A methionine on a β-strand of the Gp138 family membrane-puncturing spike protein from Lactobacillus is the landmark of this binding site. Its flexible, greasy side chain offers a surface to lean on, and its backbone offers a hydrogen-bond partner. Facing it is a 72-residue minibinder with three helices.

Target sequence: MNTKRHLGINFMDEQFPQLLLSRIYCMMIGTVTRFDGEVADVQPAPLQSDDSKRPMIIACPVLKNALIEFNKDGHAIYKPLKAGDKVLLGFHDRDLENYRGQKTYKLATKRMHSINDGIVLGKF

Starting binder sequence: SLREEVKRVAREEYERMRREAPGVDVDEIIARHADLMLENAERSLGPNPPLEDVRGMARVLAQLFIRQAAAQ

Predicted starting complex, target first:
């Protein structure tokens, strides 16, 4: 099991959207297979070049945006993810383990262009 | 057109989020980001994506842009 090492979902909700919106180049549709209240396992929709399924992405951090729906009056309602939900994934080119919204940060790993740095951005 | 549909979806989403995003200039957000939303749909979904998927992606991106603007 590849568990995300960092569970700073509140930090991600406050700082990560700004980072992603300045760098949105790599996105993918996926389907939630499991949600534990903090992180989600997601099956990517696109196949690999050999037509096999991509590996499921385990323990994706989830932006608050993906857990909130707005009713007709504009009030935010908490709606947890569930299996079968279609979501939008965004990917960061480098690991995010030490990122806390600062202008620069030190990488914790040598990981680059990793599917393990996928973030659930929102629900379809 | 898909561009007009993306703009309609973004405007609709702002109305749902209105209480959470006071003072946001939604017309500026739409003008600045509609082409980016379409470009991302084409990259992620191919050259002729299903309209439902374009709408879904546009909704999610609009939510993120609106929340970013509201946080400033």
């Amino acid at each position: 099991m590849n568990t995300k090492r960092h569970l700073g979902i509140n930090f991600m909700d406050e700082q990560f959207p700004q980072l992603l919106l300045s760098r949105i180049y790599c996105m993918m549709i996926g389907t939630v297979t499991r949600f534990d209240g903090e992180v989600a396992d997601v099956q990517p929709a696109p196949l690999q070049s050999d037509d096999s399924k991509r590996p499921m992405i385990i323990a994706c951090p989830v932006l608050k945006n993906a857990l909130i729906e707005f009713n007709k009056d504009g009030h935010a309602i908490y709606k947890p993810l569930k299996a079968g939900d279609k979501v939008l994934l965004g990917f960061h080119d480098r690991d995010l383990e030490n990122y806390r919204g600062q202008k620069t940060y030190k990488l914790a790993t040598k990981r680059m262009h990793s599917i393990n740095d996928g973030i659930v951005l929102g629900k379809f | 057109s898909l561009r007009e549909e993306v703009k309609r979806v973004a405007r609709e989403e702002y109305e749902r989020m209105r209480r959470e995003a006071p003072g946001v200039d939604v017309d500026e957000i739409i003008a600045r980001h509609a082409d980016l939303m379409l470009e991302n749909a084409e990259r992620s979904l191919g050259p002729n994506p299903p309209l439902e998927d374009v709408r879904g992606m546009a909704r999610v991106l609009a939510q993120l842009f609106i929340r970013q603007a509201a946080a400033q």

Nothing here is measured in a lab: the structures are computed, and a prediction model's score for the interface decides each outcome. Every substitution is in the binder, and each mutant is made from and compared with the best design so far, called the working design.

## Mutant 1: position 59

Arg59, on helix 3, hydrogen-bonds to the backbone of target Lys123 and Phe124. What happens with Arg59 to Phe?

Prediction: Predicted affinity is far lower, and the model cannot place the binder reliably. A phenyl ring has no hydrogen-bond donors, so the likely cost is a lost link to the end of the target chain.

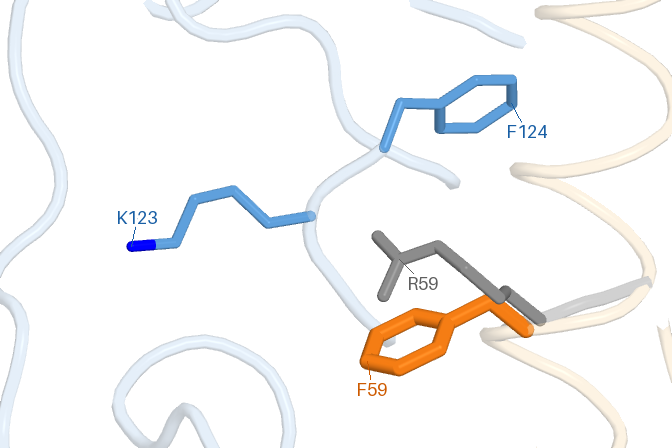
Arg59 to Phe, overlaid on the earlier pose near target Lys123 and Phe124, with the old side chain gray, the new one orange and target residues blue. Throughout, dashed lines are the polar contacts of just the one model drawn; the text follows the consensus of the predictions, so the two can differ.

## Mutant 2: positions 40, 63, 64 and 71

Binder Asn40 touches target Met27, Gln63 hydrogen-bonds to target Asn65, and Leu64 rests against target Asn65 and Leu121. Ala71 has no steady partner. How do Asn40 to Gln, Gln63 to Ser, Leu64 to Phe and Ala71 to Gln fare together?

Prediction: The mutant is far inferior by the score, with no dependable pose. Serine may fall short of Asn65, or phenylalanine may crowd it, but the effects cannot be separated.

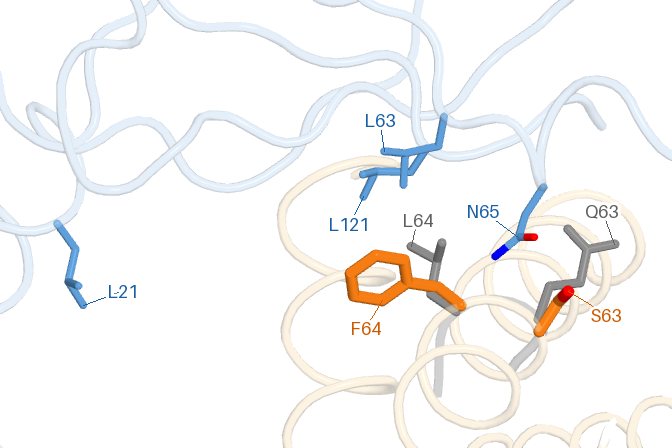
Leu64 to Phe and Gln63 to Ser, with target Leu21, Leu63, Asn65 and Leu121.

## Mutant 3: position 60

Val60, on helix 3, nestles against target Leu88, Leu121 and Gly122. What does Val60 to Ala do?

Prediction: Predicted affinity is much lower, and the docking becomes uncertain. Alanine suits a helix well, but trimming valine's two methyl groups probably leaves a gap against this hydrophobic patch.

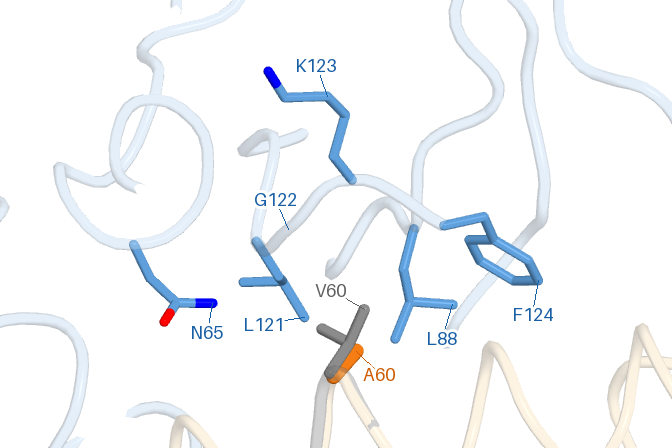
Val60 to Ala on the earlier pose, with target Leu88, Leu121 and Gly122.

## Mutant 4: position 45

Leu45, on helix 2, lies against target Ile29. How does Leu45 to Tyr compare?

Prediction: By the score it is far inferior, and no convincing complex forms. A broad, rigid ring with a polar tip may fit isoleucine less well than a compact aliphatic side chain does.

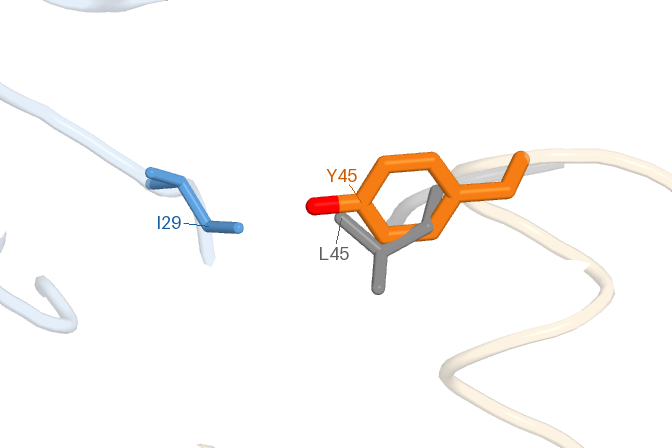
Leu45 to Tyr on the earlier pose, beside target Ile29.

## Mutant 5: position 40

Asn40 sets its small amide against target Met27. What comes of Asn40 to His?

Prediction: The model loses confidence in the pose, and predicted affinity is far lower. Both residues are polar, so the trouble may be the shape of the ring, though the contacts do not settle this.

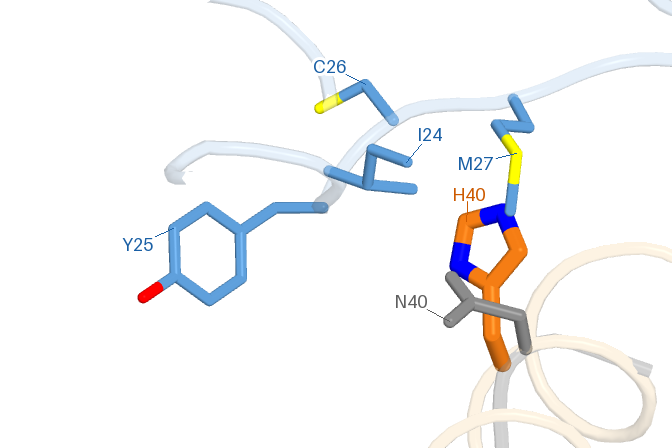
Asn40 to His on the earlier pose, with target Tyr25, Cys26 and Met27.

## Mutant 6: positions 16, 17, 20 and 61

On helix 1, Met17 and Glu20 contact target Phe70, while Arg16 only grazes target Phe70, Asn71 and Gly74. Leu61, on helix 3, touches target Met27. What follows from Arg16 to Tyr, Met17 to Ala, Glu20 to Ala and Leu61 to Gln?

Prediction: This combination is far inferior by the score and has no reliable placement. The alanines plausibly uncover Phe70 while glutamine weakens the nonpolar contact with Met27, but no one substitution can be blamed.

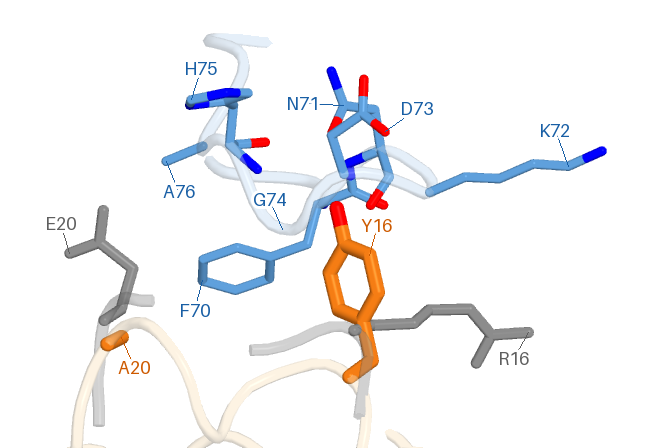
Glu20 to Ala and Arg16 to Tyr on the earlier pose, with target Phe70, Asn71 and Gly74.

## Mutant 7: positions 16, 53, 63 and 68

Binder Asp53 touches target Ile29 and forms a salt bridge with target Lys86. Gln63 bonds to target Asn65, Arg16 brushes the target's Phe70 region, and Gln68 has no lasting contact. What about Arg16 to Trp, Asp53 to Asn, Gln63 to Asn and Gln68 to Leu?

Prediction: Predicted affinity comes out far lower, with the pose unresolved. Even conservative-looking swaps change the chemistry: asparagine lacks the charge for a salt bridge at 53 and has less reach at 63. Either could contribute, as could the other substitutions.

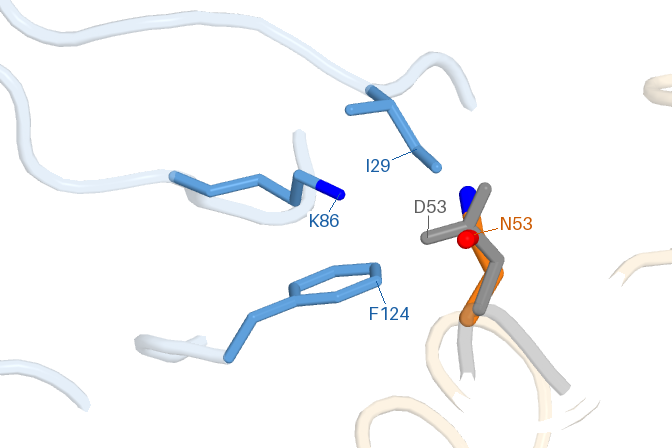
Asp53 to Asn on the earlier pose, with target Ile29 and Lys86.

## Mutant 8: position 20

Glu20 lays its acidic side chain against target Phe70. What is the effect of Glu20 to His?

Prediction: Predicted affinity is higher, and this becomes the working design. His20 keeps the Phe70 contact and adds a hydrogen bond to the backbone of target Gly74. That bond may help, and a largely uncharged side chain is probably a better neighbor for a phenyl ring than a carboxylate is.

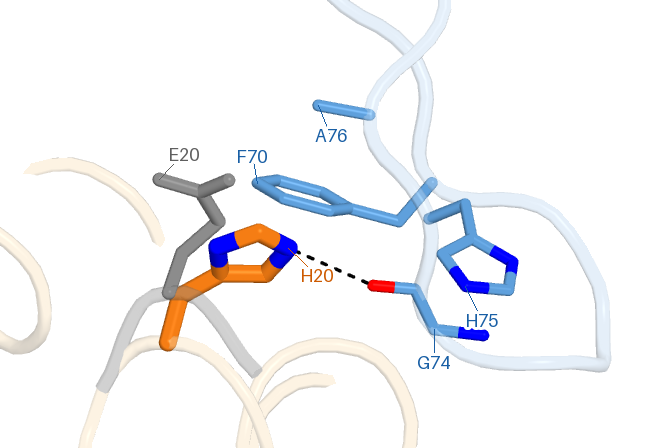
Glu20 to His, with target Phe70, Gly74 and His75.

## Mutant 9: positions 17, 45, 59 and 71

In the working design, Met17 contacts target Phe70, Leu45 contacts target Ile29, Arg59 bonds to the backbone of target Lys123, and Ala71 skims target Glu14. Where do Met17 to Arg, Leu45 to Phe, Arg59 to Gly and Ala71 to Met lead?

Prediction: The result is far inferior by the score, without a trustworthy pose. Possible causes include a charge beside Phe70, a ring against Ile29 and a helix-loosening glycine in place of a hydrogen-bond donor.

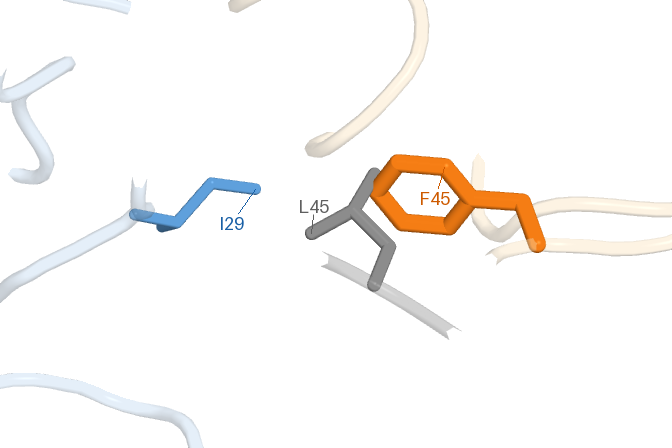
Leu45 to Phe on the earlier pose, next to target Ile29.

## Mutant 10: positions 20, 39, 44 and 53

His20 contacts target Phe70 and Gly74, Ser44 hydrogen-bonds to the backbone of target Met27, and Asp53 meets target Ile29 and Lys86. Glu39 has no regular partner. How does the binder respond to His20 to Tyr, Glu39 to Tyr, Ser44 to Met and Asp53 to Trp?

Prediction: Predicted affinity is much lower, and the model settles on no clear binding mode. Every replacement is bulkier, and those at 44 and 53 give up a hydroxyl and a charge. Crowding and lost polar pairing are both plausible.

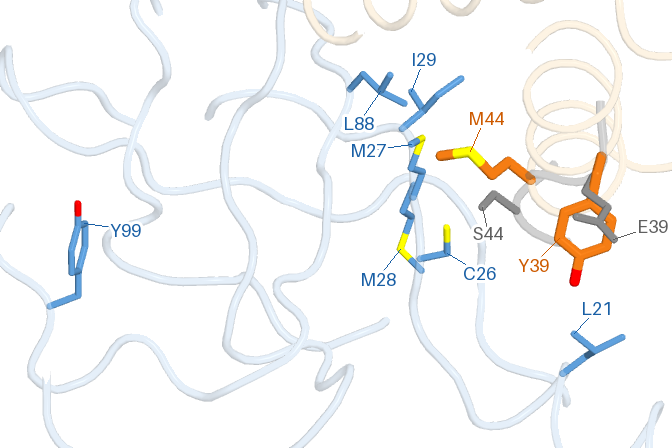
Ser44 to Met and Glu39 to Tyr, with target Cys26, Met27, Ile29 and Tyr99.

## Mutant 11: positions 39, 40, 63 and 64

Asn40 touches target Met27, Gln63 and Leu64 flank target Asn65, and Leu64 also reaches target Leu121. Glu39 makes no consistent contact. What do Glu39 to Asp, Asn40 to Glu, Gln63 to Lys and Leu64 to Phe produce?

Prediction: They give a design far inferior by the score, whose position on the target is uncertain. New charges beside the neutral Met27 and Asn65 may be costly. Phe64 also appears in mutant 2, which makes it suspect without isolating its effect.

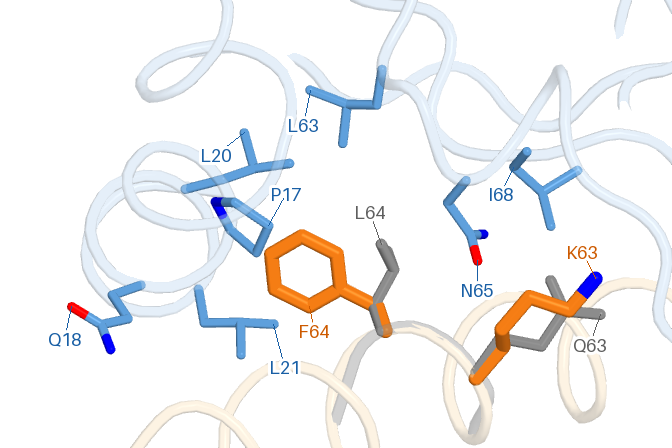
Leu64 to Phe and Gln63 to Lys on the earlier pose, with target Leu21, Leu63 and Asn65.

## Mutant 12: position 44

Ser44, on helix 2, hydrogen-bonds to the backbone of target Met27. How much does Ser44 to Ala matter?

Prediction: Removing this one oxygen leaves predicted affinity far lower and the pose in doubt. The likeliest reading is that the target backbone needs a polar partner here, which a methyl group cannot supply.

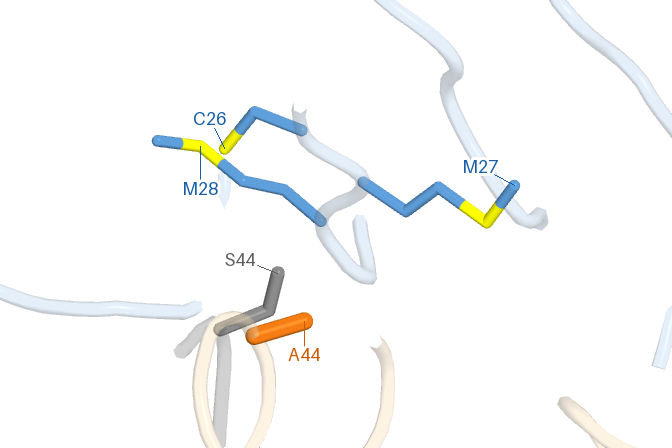
Ser44 to Ala on the earlier pose, with target Cys26, Met27 and Met28.

## Mutant 13: position 45

Leu45 still sits against target Ile29. What happens with Leu45 to Lys?

Prediction: Lysine is far inferior by the score, yielding no credible pose. Its chain is partly greasy, but it is unbranched and ends in a charge, so it probably covers Ile29 poorly.

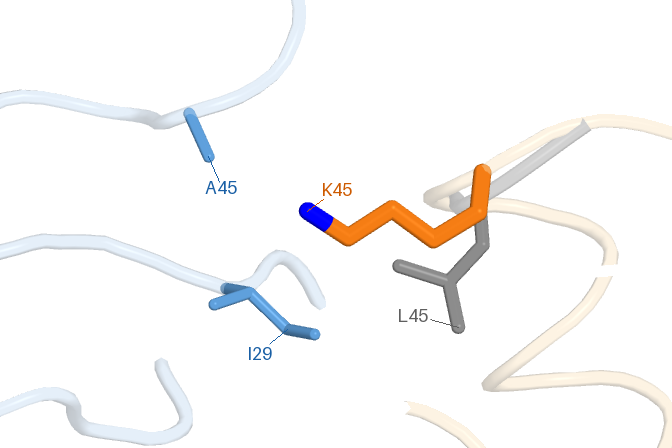
Leu45 to Lys on the earlier pose, with target Ile29 and Ala45.

## Mutant 14: position 43

In the working design, Arg43 on helix 2 hydrogen-bonds to the backbone of target Tyr25. What does Arg43 to Gln change?

Prediction: Predicted affinity is lower, though the drop is milder than for Ser44 to Ala. Gln43 makes no steady contact with the target. Glutamine can donate hydrogen bonds, but is probably too short to make this one.

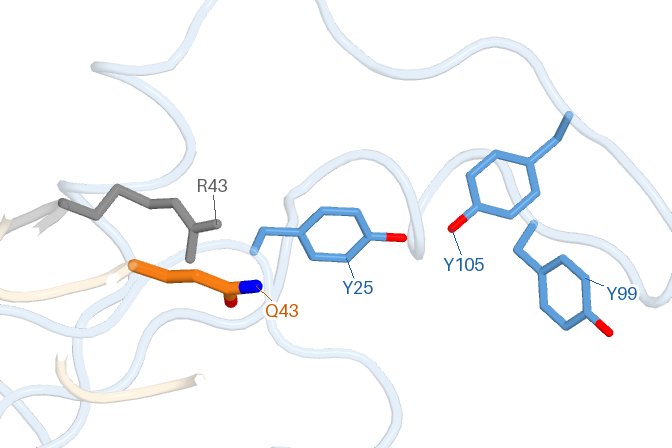
Arg43 to Gln, with target Tyr25, Tyr99 and Tyr105.

## Mutant 15: positions 20, 22, 40 and 44

His20 touches target Phe70 and bonds to target Gly74. Asn40 leans on target Met27, Ser44 bonds to that residue's backbone, and Pro22 sits in a loop with no steady partner. How do His20 to Met, Pro22 to Gln, Asn40 to Gln and Ser44 to Asn fare?

Prediction: The mutant is superior by the score and becomes the working design. Asn44 keeps the backbone bond and now also presses against Met27, as Gln40 does. Met20 retains Phe70 but loses the Gly74 bond, and Gln22 stays clear of the target. Nearby, binder Arg18 gains a hydrogen bond to the backbone of target Lys72, and binder Arg19 now touches and bonds to target His75.

Fuller coverage of Met27 and the arginine contacts may explain the gain, but the substitutions share the credit. Gln40 is also in mutant 2, a reminder that a poor combination can contain an acceptable residue.

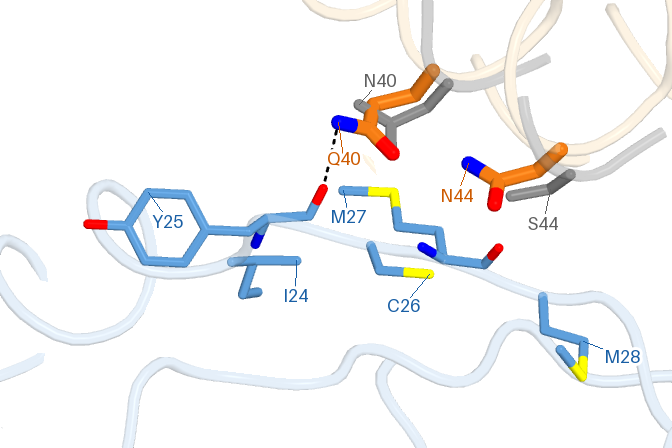
Ser44 to Asn and Asn40 to Gln, with target Tyr25, Cys26, Met27 and Met28.

## Mutant 16: position 45

Leu45 keeps its contact with target Ile29 in the new working design. What about Leu45 to Ser?

Prediction: Predicted affinity is far lower, with no well-defined complex. Small, polar serine probably leaves Ile29 uncovered. Taken with tyrosine and lysine, this suggests the position needs both leucine's size and its hydrophobicity.

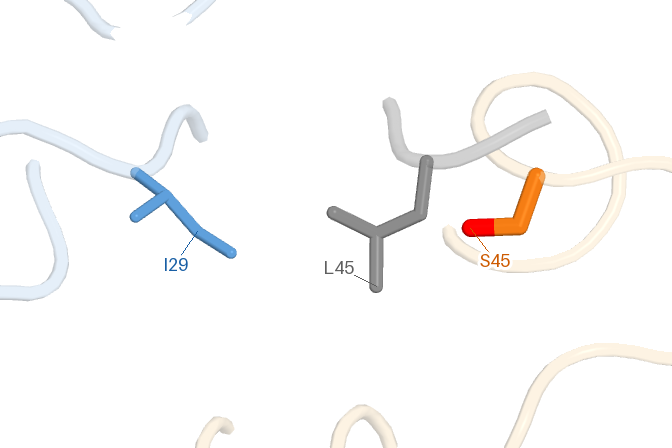
Leu45 to Ser on the earlier pose, facing target Ile29.

## Mutant 17: positions 61, 64, 65 and 67

Along helix 3, Leu61 touches target Met27, Leu64 meets target Leu21, Asn65 and Leu121, Phe65 rests on target Leu21, and Arg67 lies against target Asn65. What results from Leu61 to Ala, Leu64 to Asn, Phe65 to Met and Arg67 to Ser?

Prediction: By the score the design is far inferior, and its docking is unreliable. Together the substitutions strip much of the nonpolar bulk from this face of the helix, a likely cause, though their individual shares are unknown.

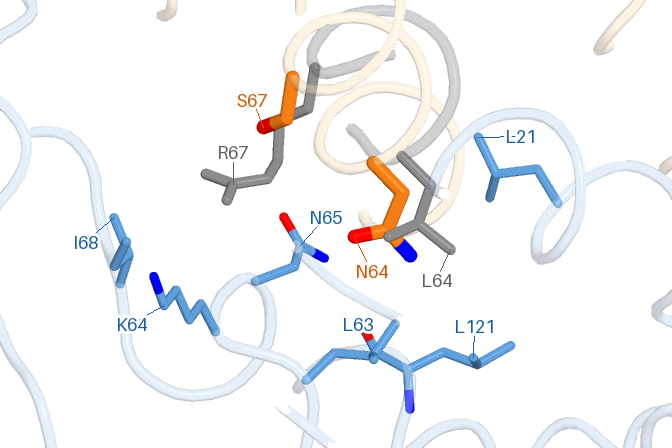
Leu64 to Asn and Arg67 to Ser on the earlier pose, with target Leu21, Asn65 and Leu121.

## What the target wants

The best design overall is mutant 15, which carries Glu20 to Met (by way of His), Pro22 to Gln, Asn40 to Gln and Ser44 to Asn. Its modelled interface is confident, and its predicted affinity is far higher than the starting binder's.

Final binder sequence: SLREEVKRVAREEYERMRRMAQGVDVDEIIARHADLMLEQAERNLGPNPPLEDVRGMARVLAQLFIRQAAAQ

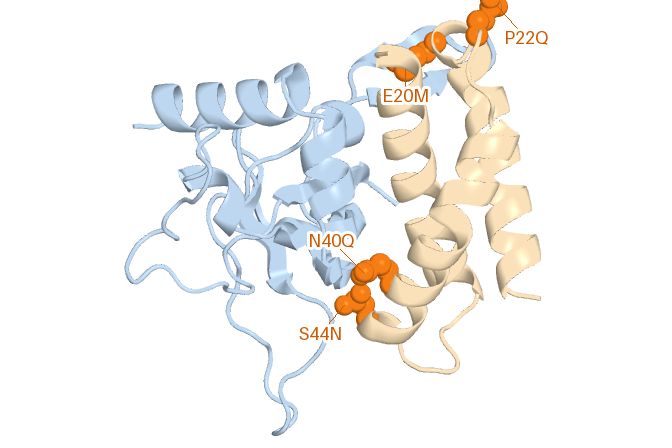
The final complex, with the target pale blue, the binder pale orange and side chains that differ from the start as orange spheres.

The predictions favor a hydrophobic center with well-placed polar partners around it. On the binder, Leu45 covers target Ile29, and Val60 fills the patch at target Leu88, Leu121 and Gly122; both fare badly when replaced alone. Met57, Leu61, Leu64 and Phe65 extend that surface across target Leu88, Met27, Leu121 and Leu21, although none is tested singly.

At target Met27, the predictions favor a small hydrogen-bonding side chain at binder position 44, such as Asn or Ser, and an amide at 40. At target Phe70, they favor Met17 alongside Met or His at 20, with binder Arg18 and Arg19 bonding to the adjacent stretch from target Lys72 to His75. Binder Asp53 pairs with target Lys86 and Gln63 with target Asn65, though their value is inferred from contacts and combined substitutions. Arg43 and Arg59 both outperform their replacements, even though neither is among the final model's steady contacts.

The predictions argue against shrinking Val60, putting a bulky aromatic, charged or small polar residue at 45, placing histidine at 40, or leaving the backbone of target Met27 without a hydrogen-bond partner.